Researcher: The target is 50S ribosomal protein L22 from a Thermodesulfobacteriota bacterium: MAKKNDKPYLLMKAVGALEKHRNLNEKEAFRIATVALQAVGLLRPRTQKLTRWGKILQRRMKISRAKRKRK

The starting binder is a nanobody, numbered sequentially along its chain: QVQLQESGGGLVQAGGSLRLSCAVSGITVSRYLMYWYRQAPGKQRELVAIIITEVLTDYADSAKGRFTISRDNTKNTVYLQMDNLKPEDTAVYYCNAENPSSSYWGQGTQVTVSS

In silico complex, binder last:
């Protein structure tokens, strides 16, 4: 298994959701999440690297999360 | 030709529920980021929910715990289930489909929540 620190936040969020809501093991969750994110253009084909679009979306989600955690 | 058609809006009492639908033609919803936005009179359009995959979703703080975005790929349709509605949820709700090249919008559906 690749270490979590080496994977994009968007991919790890999708993996976590699959494990939690579909009771998938980590290996299956990574495979399914990778294919799904490639299909919408957030990961490059055949890789787990973000596209430019994927990086933009990831930033928007991280910024929104930070704002929600502020007091 | 790409069309997004929202439906399911209407008048509902506070505490009630509505289910919005966005029927899509000309593109496949599973290949797009799908969003719900809303705009109340005199206010800026704001994000309500996003669905990236069937299990990867996110919500504005005002919607969390009350609204659920989902999709049915066989019907090429996206939904917004809205529960425990409040007067401040009154707005026109818009469906949006986005990929790196394109952004498509529906015409909107009015949701009015009375006290």
């Amino acid at each position: 298994m690749a270490k979590k620190n080496d994977k994009p936040y968007l991919l790890m969020k999708a993996v976590g959701a699959l494990e939690k809501h579909r009771n998938l093991n980590e290996k299956e969750a990574f495979r399914i999440a990778t294919v799904a994110l490639q299909a919408v253009g957030l990961l490059r084909p055949r890789t787990q690297k973000l596209t430019r679009w994927g990086k933009i979306l990831q930033r928007r989600m991280k910024i929104s999360r930070a704002k929600r955690k502020r007091k | 030709q790409v069309q997004l058609q929202e439906s399911g809006g209407g008048l509902v009492q506070a505490g009630g529920s509505l289910r919005l639908s966005c029927a899509v033609s000309g593109i496949t919803v599973s290949r797009y980021l799908m969003y719900w936005y809303r705009q109340a009179p005199g206010k800026q359009r704001e994000l309500v929910a996003i669905i990236i995959t069937e299990v990867l979703t996110d919500y504005a703080d005002s919607a969390k715990g009350r609204f659920t975005i989902s999709r049915d790929n066989t019907k090429n349709t996206v939904y917004l289930q809205m529960d425990n509605l409040k007067p401040e949820d009154t707005a026109v709700y818009y469906c949006n489909a986005e990929n790196p090249s394109s952004s498509y919008w529906g015409q909107g559906t009015q949701v009015t929540v009375s006290s």

Modeller: All structures and binding changes here are computed, not measured, and reflect how a prediction rates each variant's interface.

Researcher: How does predicted affinity change with the binder replacement Ile52→Phe?

Modeller: It falls. Ile52, in the CDR2 loop, packs against the target's Leu57 and Met61, whereas the phenylalanine variant has no reliable pose. A rigid ring may fit this hydrophobic patch less well than a compact, branched chain. Ile52 stays.

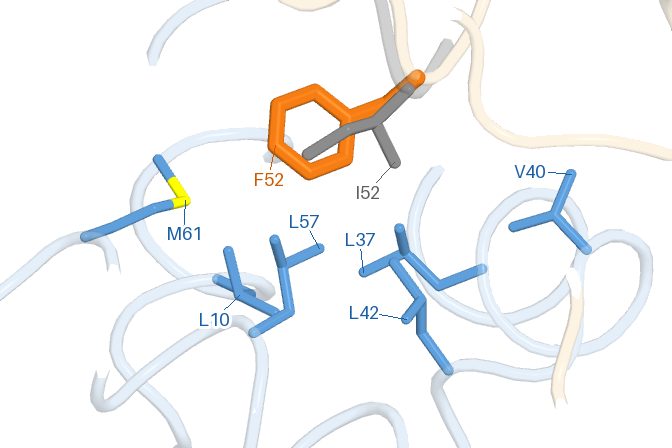
Ile52→Phe near the target's Leu42, Leu57 and Met61, with the old side chain gray, the new one orange and target residues blue. Throughout, dashed lines are the polar contacts of just the one model drawn; the text counts only contacts that most of the models share.

Researcher: Is Asn99→Phe/Pro100→Leu bad news for binding?

Modeller: Yes, predicted binding weakens, and neither is kept. In CDR3, Pro100 rests against the target's Trp53, which Asn99 only grazes. The variant cannot be placed with confidence. Adding bulk while removing proline's backbone constraint might reshape the loop, but the two effects cannot be separated.

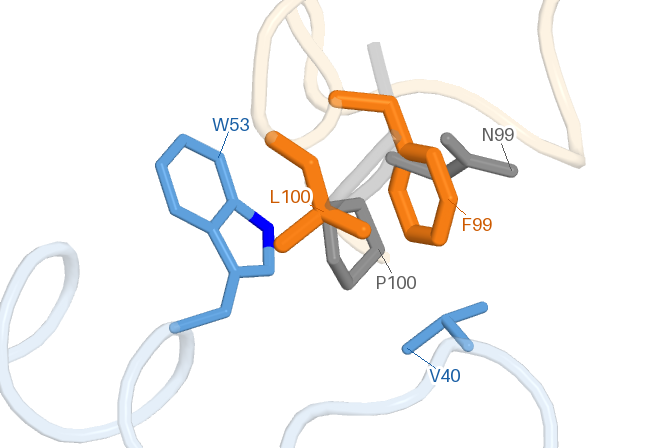
Asn99→Phe/Pro100→Leu beside the target's Val40 and Trp53.

Researcher: Does Pro100→Met weaken or strengthen the association?

Modeller: Neither, by the prediction. Methionine packs on the target's Trp53 as proline does, suggesting that this ring accepts more than one nonpolar partner. Elsewhere, the binder's Asp58 loses its salt bridge to the target's Arg68, and the binder's Lys64 stops packing on that arginine. With no net gain, the starting design stands.

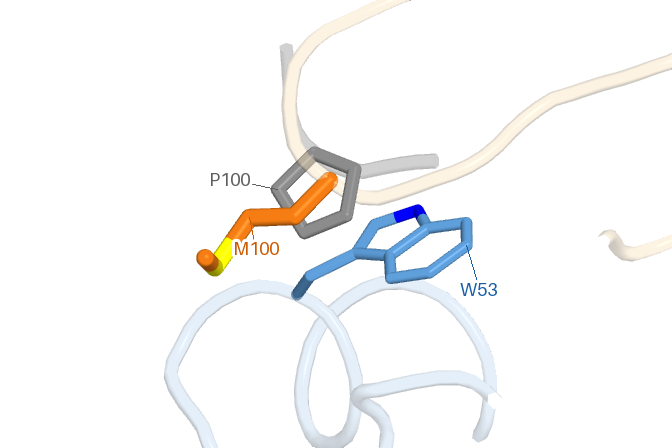
Pro100→Met next to the target's Trp53.

Researcher: Does Arg31→Phe/Leu33→Val hold the target more firmly than the best design so far?

Modeller: Yes, more firmly in the prediction, and both CDR1 replacements carry forward. Arg31 only brushes the target's Ala39 and Val40, while phenylalanine packs on Ala39. The smaller Val33 keeps leucine's contacts with the target's Val40, Leu42, Trp53 and Leu57. The binder's Pro100 also gains the target's Gly41, though its Thr53 loses Ala36. A ring plausibly suits this nonpolar surface better than a charge, but either replacement could supply the gain.

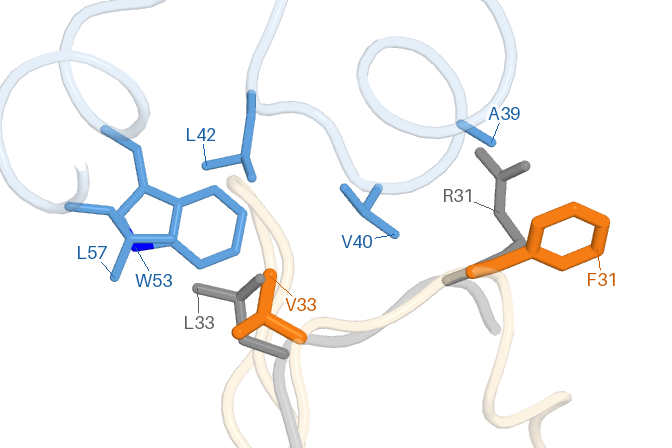
Arg31→Phe/Leu33→Val with the target's Ala39, Val40, Leu42, Trp53 and Leu57.

Researcher: Is Ile52→Glu/Leu56→Pro likely to harm binding?

Modeller: Yes, the predicted harm is large, and both are dropped. Ile52 now lies against the target's Leu42, Leu57 and Met61, and Leu56 against its Lys13 and Ala14. No dependable pose emerges for the variant. Burying a carboxylate among hydrophobic side chains is probably costly, and proline could distort CDR2.

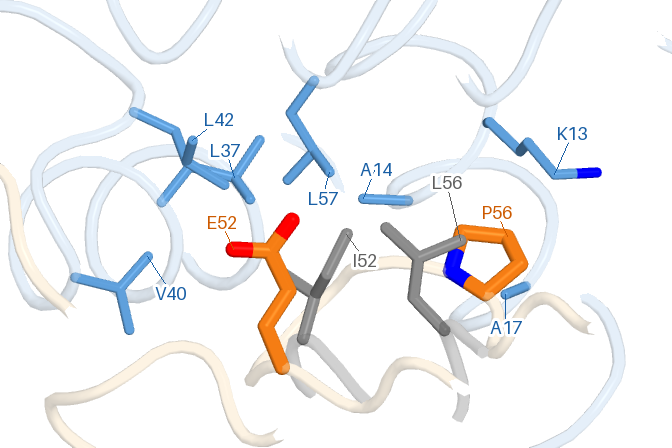
Ile52→Glu/Leu56→Pro laid onto the earlier design's pose, near the target's Lys13, Ala14, Leu42 and Leu57.

Researcher: Does the binder attach better after Ile52→Leu/Leu56→Lys?

Modeller: No, it is predicted to attach far less well, so the pair is discarded. The same two packing sites are involved, and again the pose is uncertain. Leucine preserves hydrophobicity at 52 but moves the branch point, while lysine brings a positive charge toward the target's Lys13. Repulsion is plausible, though shape could matter too.

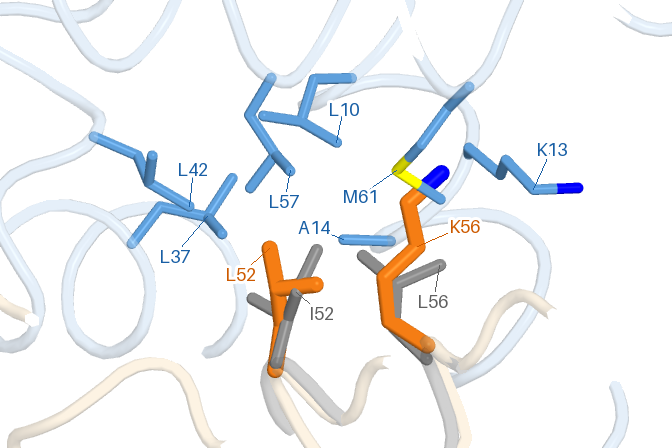
Ile52→Leu/Leu56→Lys laid onto the earlier design's pose, near the target's Lys13, Ala14, Leu57 and Met61.

Researcher: What happens to predicted affinity with Ile50→Ala/Glu54→Asp?

Modeller: It rises, making this the best design so far. Ile50 only skims the target's Leu57 and Arg60, and alanine makes no consistent contact. Glu54 forms a salt bridge with the target's Arg22, which the shorter aspartate scarcely reaches. The binder's Val33 also loses the target's Leu42. These thinner contacts do not explain the gain, though they suggest the salt bridge is dispensable.

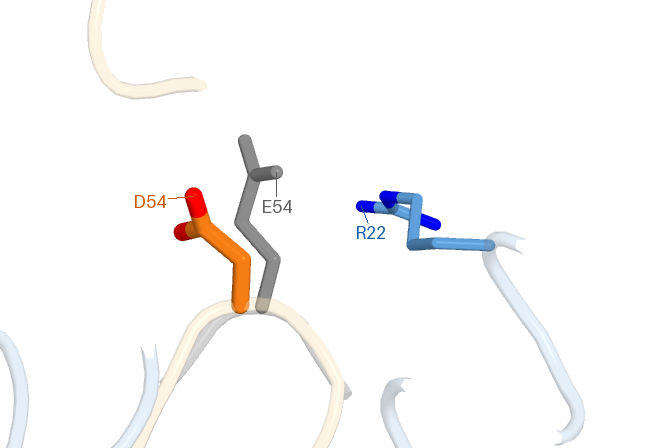
Glu54→Asp beside the target's Arg22.

Researcher: Is Ser30→Thr/Asp54→Gln bad news for binding?

Modeller: It is neither good nor bad in the prediction, and the pair is not adopted. Ser30 grazes the target's Val40, and threonine grazes Ala39 as well. Glutamine, like aspartate, hardly meets the target's Arg22. Both positions seem peripheral, with no clear need for a negative charge at 54.

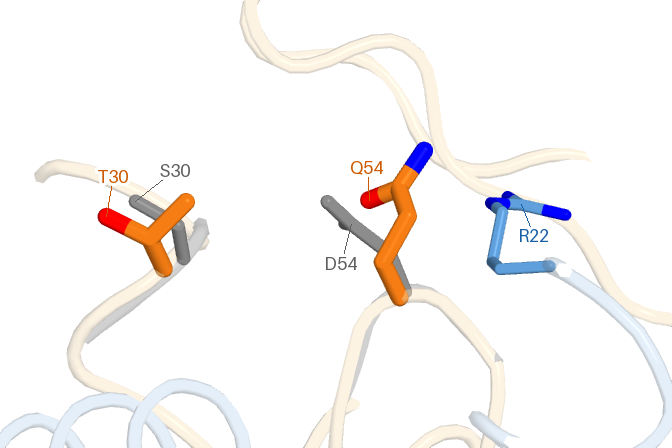
Ser30→Thr/Asp54→Gln, shown with the target's Arg22.

Researcher: Does Tyr35→Met/Asp58→Tyr weaken or strengthen the association?

Modeller: It greatly weakens the predicted association, so neither stays. In the best design so far, Tyr35 packs on the target's Arg60, while Asp58 packs on its Met61 and forms a salt bridge with Arg65. The variant has no trustworthy pose. It gives up a ring and an acid, both natural partners for arginine, and either loss might matter.

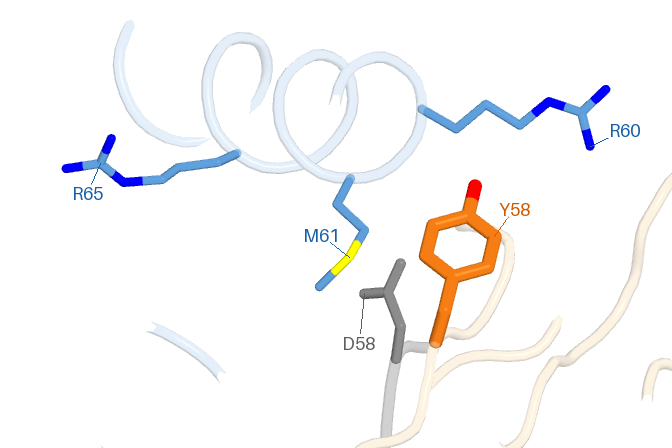
Asp58→Tyr among the target's Arg60, Met61 and Arg65.

Researcher: Is the target held more firmly with Phe31→Gly/Val33→Leu?

Modeller: No, far less firmly according to the prediction, and the variant is set aside. Phe31 packs on the target's Ala39, and Val33 at this stage on its Leu57. The new pose is unresolved. Glycine removes the packing side chain and may loosen CDR1. Leu33 packs well in the starting design, which makes glycine the likelier cause, without proving it.

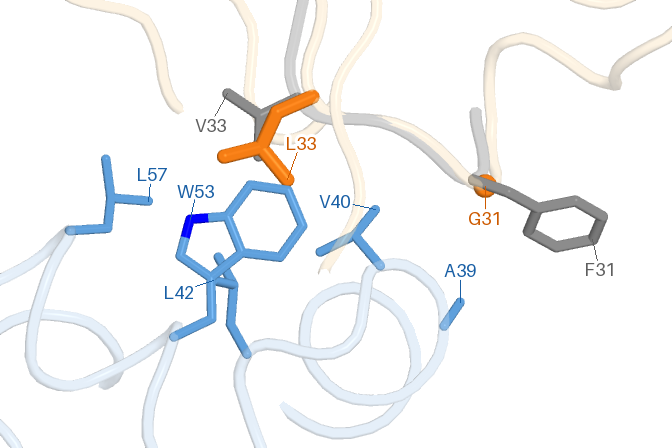
Phe31→Gly/Val33→Leu near the target's Ala39, Val40, Trp53 and Leu57.

Researcher: Is Glu98→Arg likely to be harmful?

Modeller: No, it is predicted to help, and it becomes the best design so far. Both side chains pack on the target's Trp53 from CDR3, so the gain belongs to this replacement without any new partner appearing. Arginine's flat, positive end can interact favorably with an aromatic ring, which may suit tryptophan better than a carboxylate does.

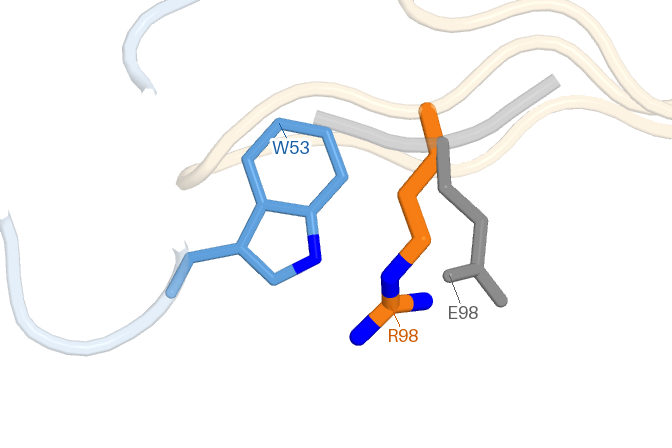
Glu98→Arg against the target's Trp53.

Researcher: Does the binder attach better after Tyr32→Val/Val33→Phe?

Modeller: No, predicted attachment is much poorer, and both are rejected. Tyr32 only brushes the target's Val40, but Val33 now nestles against its Val40, Leu42 and Trp53. The variant finds no convincing pose. Phenylalanine may overfill that spot, or the loop may need Tyr32 for its shape.

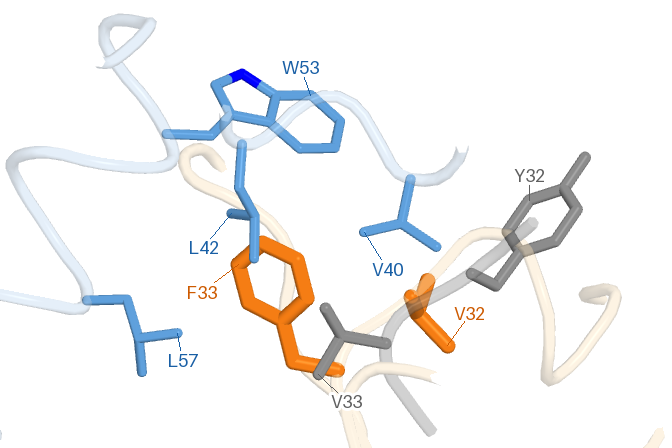
Tyr32→Val/Val33→Phe with the target's Val40, Leu42, Trp53 and Leu57.

Researcher: How does predicted affinity respond to Leu56→Tyr/Asp58→Ile?

Modeller: It falls sharply, so Leu56 and Asp58 remain. Tyrosine keeps leucine's contacts with the target's Lys13 and Ala14, adds Leu10 and Leu37, and hydrogen bonds to the Leu10 backbone. Isoleucine packs on the target's Met61, which Asp58 now only grazes, along with Ser64. The binder's Ile52 gains the target's Leu42, its Asp54 forms a salt bridge with Arg22, and its Lys64 is no longer near the like-charged Arg68. All this looks favorable, so the contacts leave the loss unexplained.

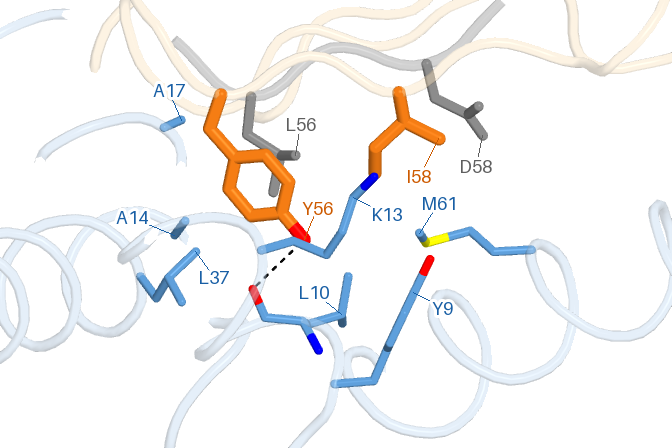
Leu56→Tyr/Asp58→Ile among the target's Leu10, Lys13, Ala14, Leu37 and Met61.

Researcher: Is Phe31→Glu/Asn99→Ile bad news for binding?

Modeller: Yes, the predicted loss is large, and neither is retained. Phenylalanine's packing on the target's Ala39 gives way to a faint glutamate contact with Ala39 and Val40. Isoleucine packs on Val40, where Asn99 only skims Val40 and Trp53, but the binder's Val33 loses the target's Trp53. A charge probably suits the nonpolar patch poorly, and isoleucine might also disturb nearby packing.

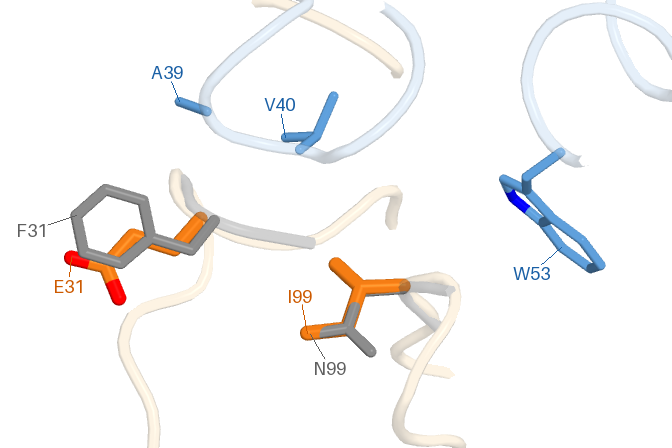
Phe31→Glu/Asn99→Ile near the target's Ala39, Val40 and Trp53.

Researcher: Does Leu56→Phe/Asn99→Leu weaken or strengthen the association?

Modeller: It weakens it greatly in the prediction, and the pair is dropped. Leu56 packs on the target's Lys13 and Ala14, Asn99 lightly meets its Val40 and Trp53, and the variant cannot be positioned reliably. Every variant altering either position loses ground, hinting that both residues suit their loops, although neither is ever changed alone.

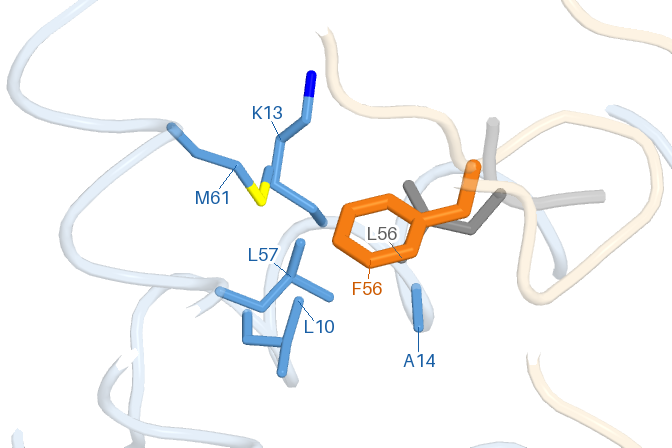
Leu56→Phe beside the target's Leu10, Lys13 and Ala14.

Researcher: With Arg98 now in place, does Phe31→Gly/Val33→Leu hold the target more firmly?

Modeller: No, it is again expected to hold far less firmly and is not kept. This time there is a pose to read. Glycine loses the packing on the target's Ala39 and only grazes Val40. Leucine keeps the target's Trp53 but trades Val40 and Leu42 for Leu57. CDR1 thus seems to lose its grip on the stretch from Ala39 to Leu42.

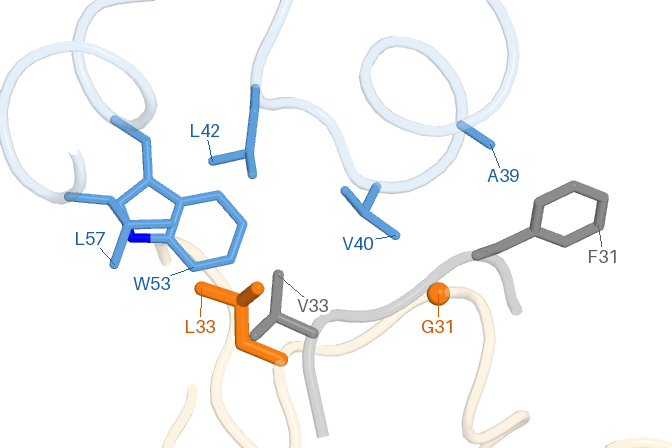
Phe31→Gly/Val33→Leu with the target's Ala39, Val40, Leu42, Trp53 and Leu57.

Researcher: Is Phe31→Tyr/Tyr59→Phe likely to harm binding?

Modeller: No, it is predicted to be neutral, leaving the best design so far unchanged. Tyr31 packs on the target's Ala39 just as phenylalanine does, and neither ring at binder position 59 makes a lasting contact. The ring at 31 appears to matter more than whether it carries a hydroxyl.

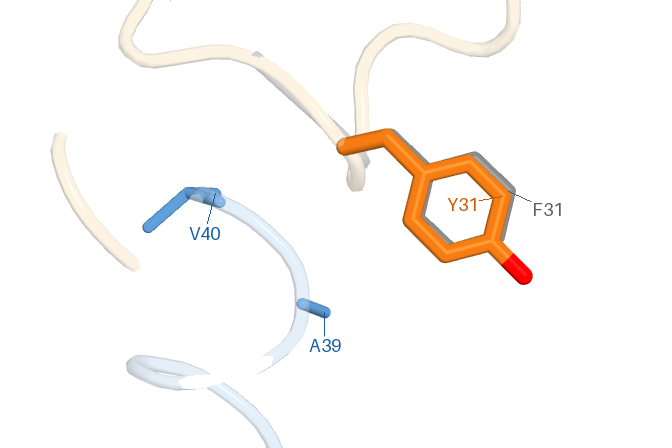
Phe31→Tyr near the target's Ala39 and Val40.

Researcher: Does the binder attach better after Thr53→Met?

Modeller: No, it is predicted to attach much less well, so threonine stays. The binder's Thr53 packs on the target's Ala36, while methionine also reaches Ala14, Leu18, Ala33 and Leu37. The binder's Ile52 gains the target's Leu42, and its Asp58 forms a salt bridge with Arg60. However, the binder's Phe31 loses Ala39, and its Val55 loses Leu18 and Arg22. The longer chain may wedge against the target's helices and displace neighboring contacts.

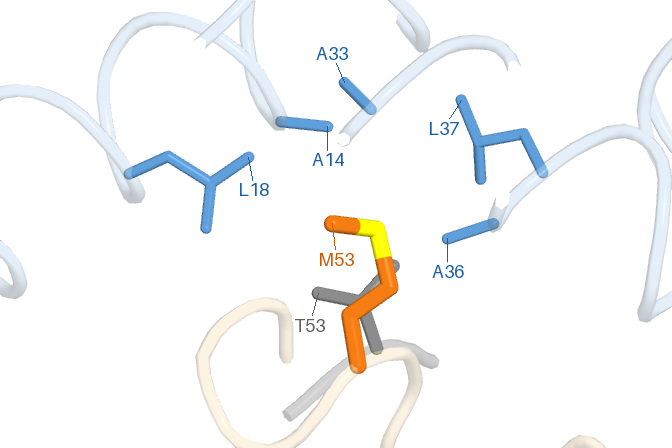
Thr53→Met among the target's Ala14, Leu18, Ala33, Ala36 and Leu37.

Researcher: Which design is best overall?

Modeller: The one carrying Arg31→Phe/Leu33→Val, Ile50→Ala/Glu54→Asp and Glu98→Arg. Its predicted binding is far better than the starting design's, and its modelled interface is confident.

Its sequence is: QVQLQESGGGLVQAGGSLRLSCAVSGITVSFYVMYWYRQAPGKQRELVAAIITDVLTDYADSAKGRFTISRDNTKNTVYLQMDNLKPEDTAVYYCNARNPSSSYWGQGTQVTVSS

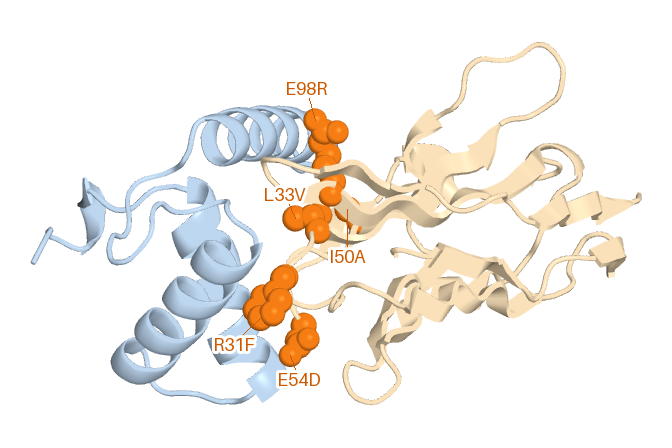
The final complex, with the target pale blue, the binder pale orange and side chains that differ from the start as orange spheres.

Researcher: What does this target want from a binder?

Modeller: The predictions favor closely fitted, mostly nonpolar packing. In CDR1, that means an aromatic ring at 31 against the target's Ala39, and a compact valine at 33 against Val40, Leu42 and Trp53. In CDR2, they favor Ile52 on the target's Leu57 and Met61, a small Thr53 on Ala36, and Leu56 on Lys13 and Ala14. The binder's Val55, never varied, covers the target's Ala17, Leu18, His21 and Arg22. In CDR3, the target's Trp53 is best met by arginine at 98 and a nonpolar residue such as proline at 100. A salt bridge from binder position 54 appears optional.

The predictions most clearly disfavor phenylalanine at 52 and methionine at 53. Paired replacements also warn, less decisively, against glycine or glutamate at 31, a ring at 33, charges at 52 or 56, rings at 56, hydrophobic residues at 99, and giving up Tyr35 or Asp58. Extra contacts alone do not assure better predicted binding, especially when they displace existing ones.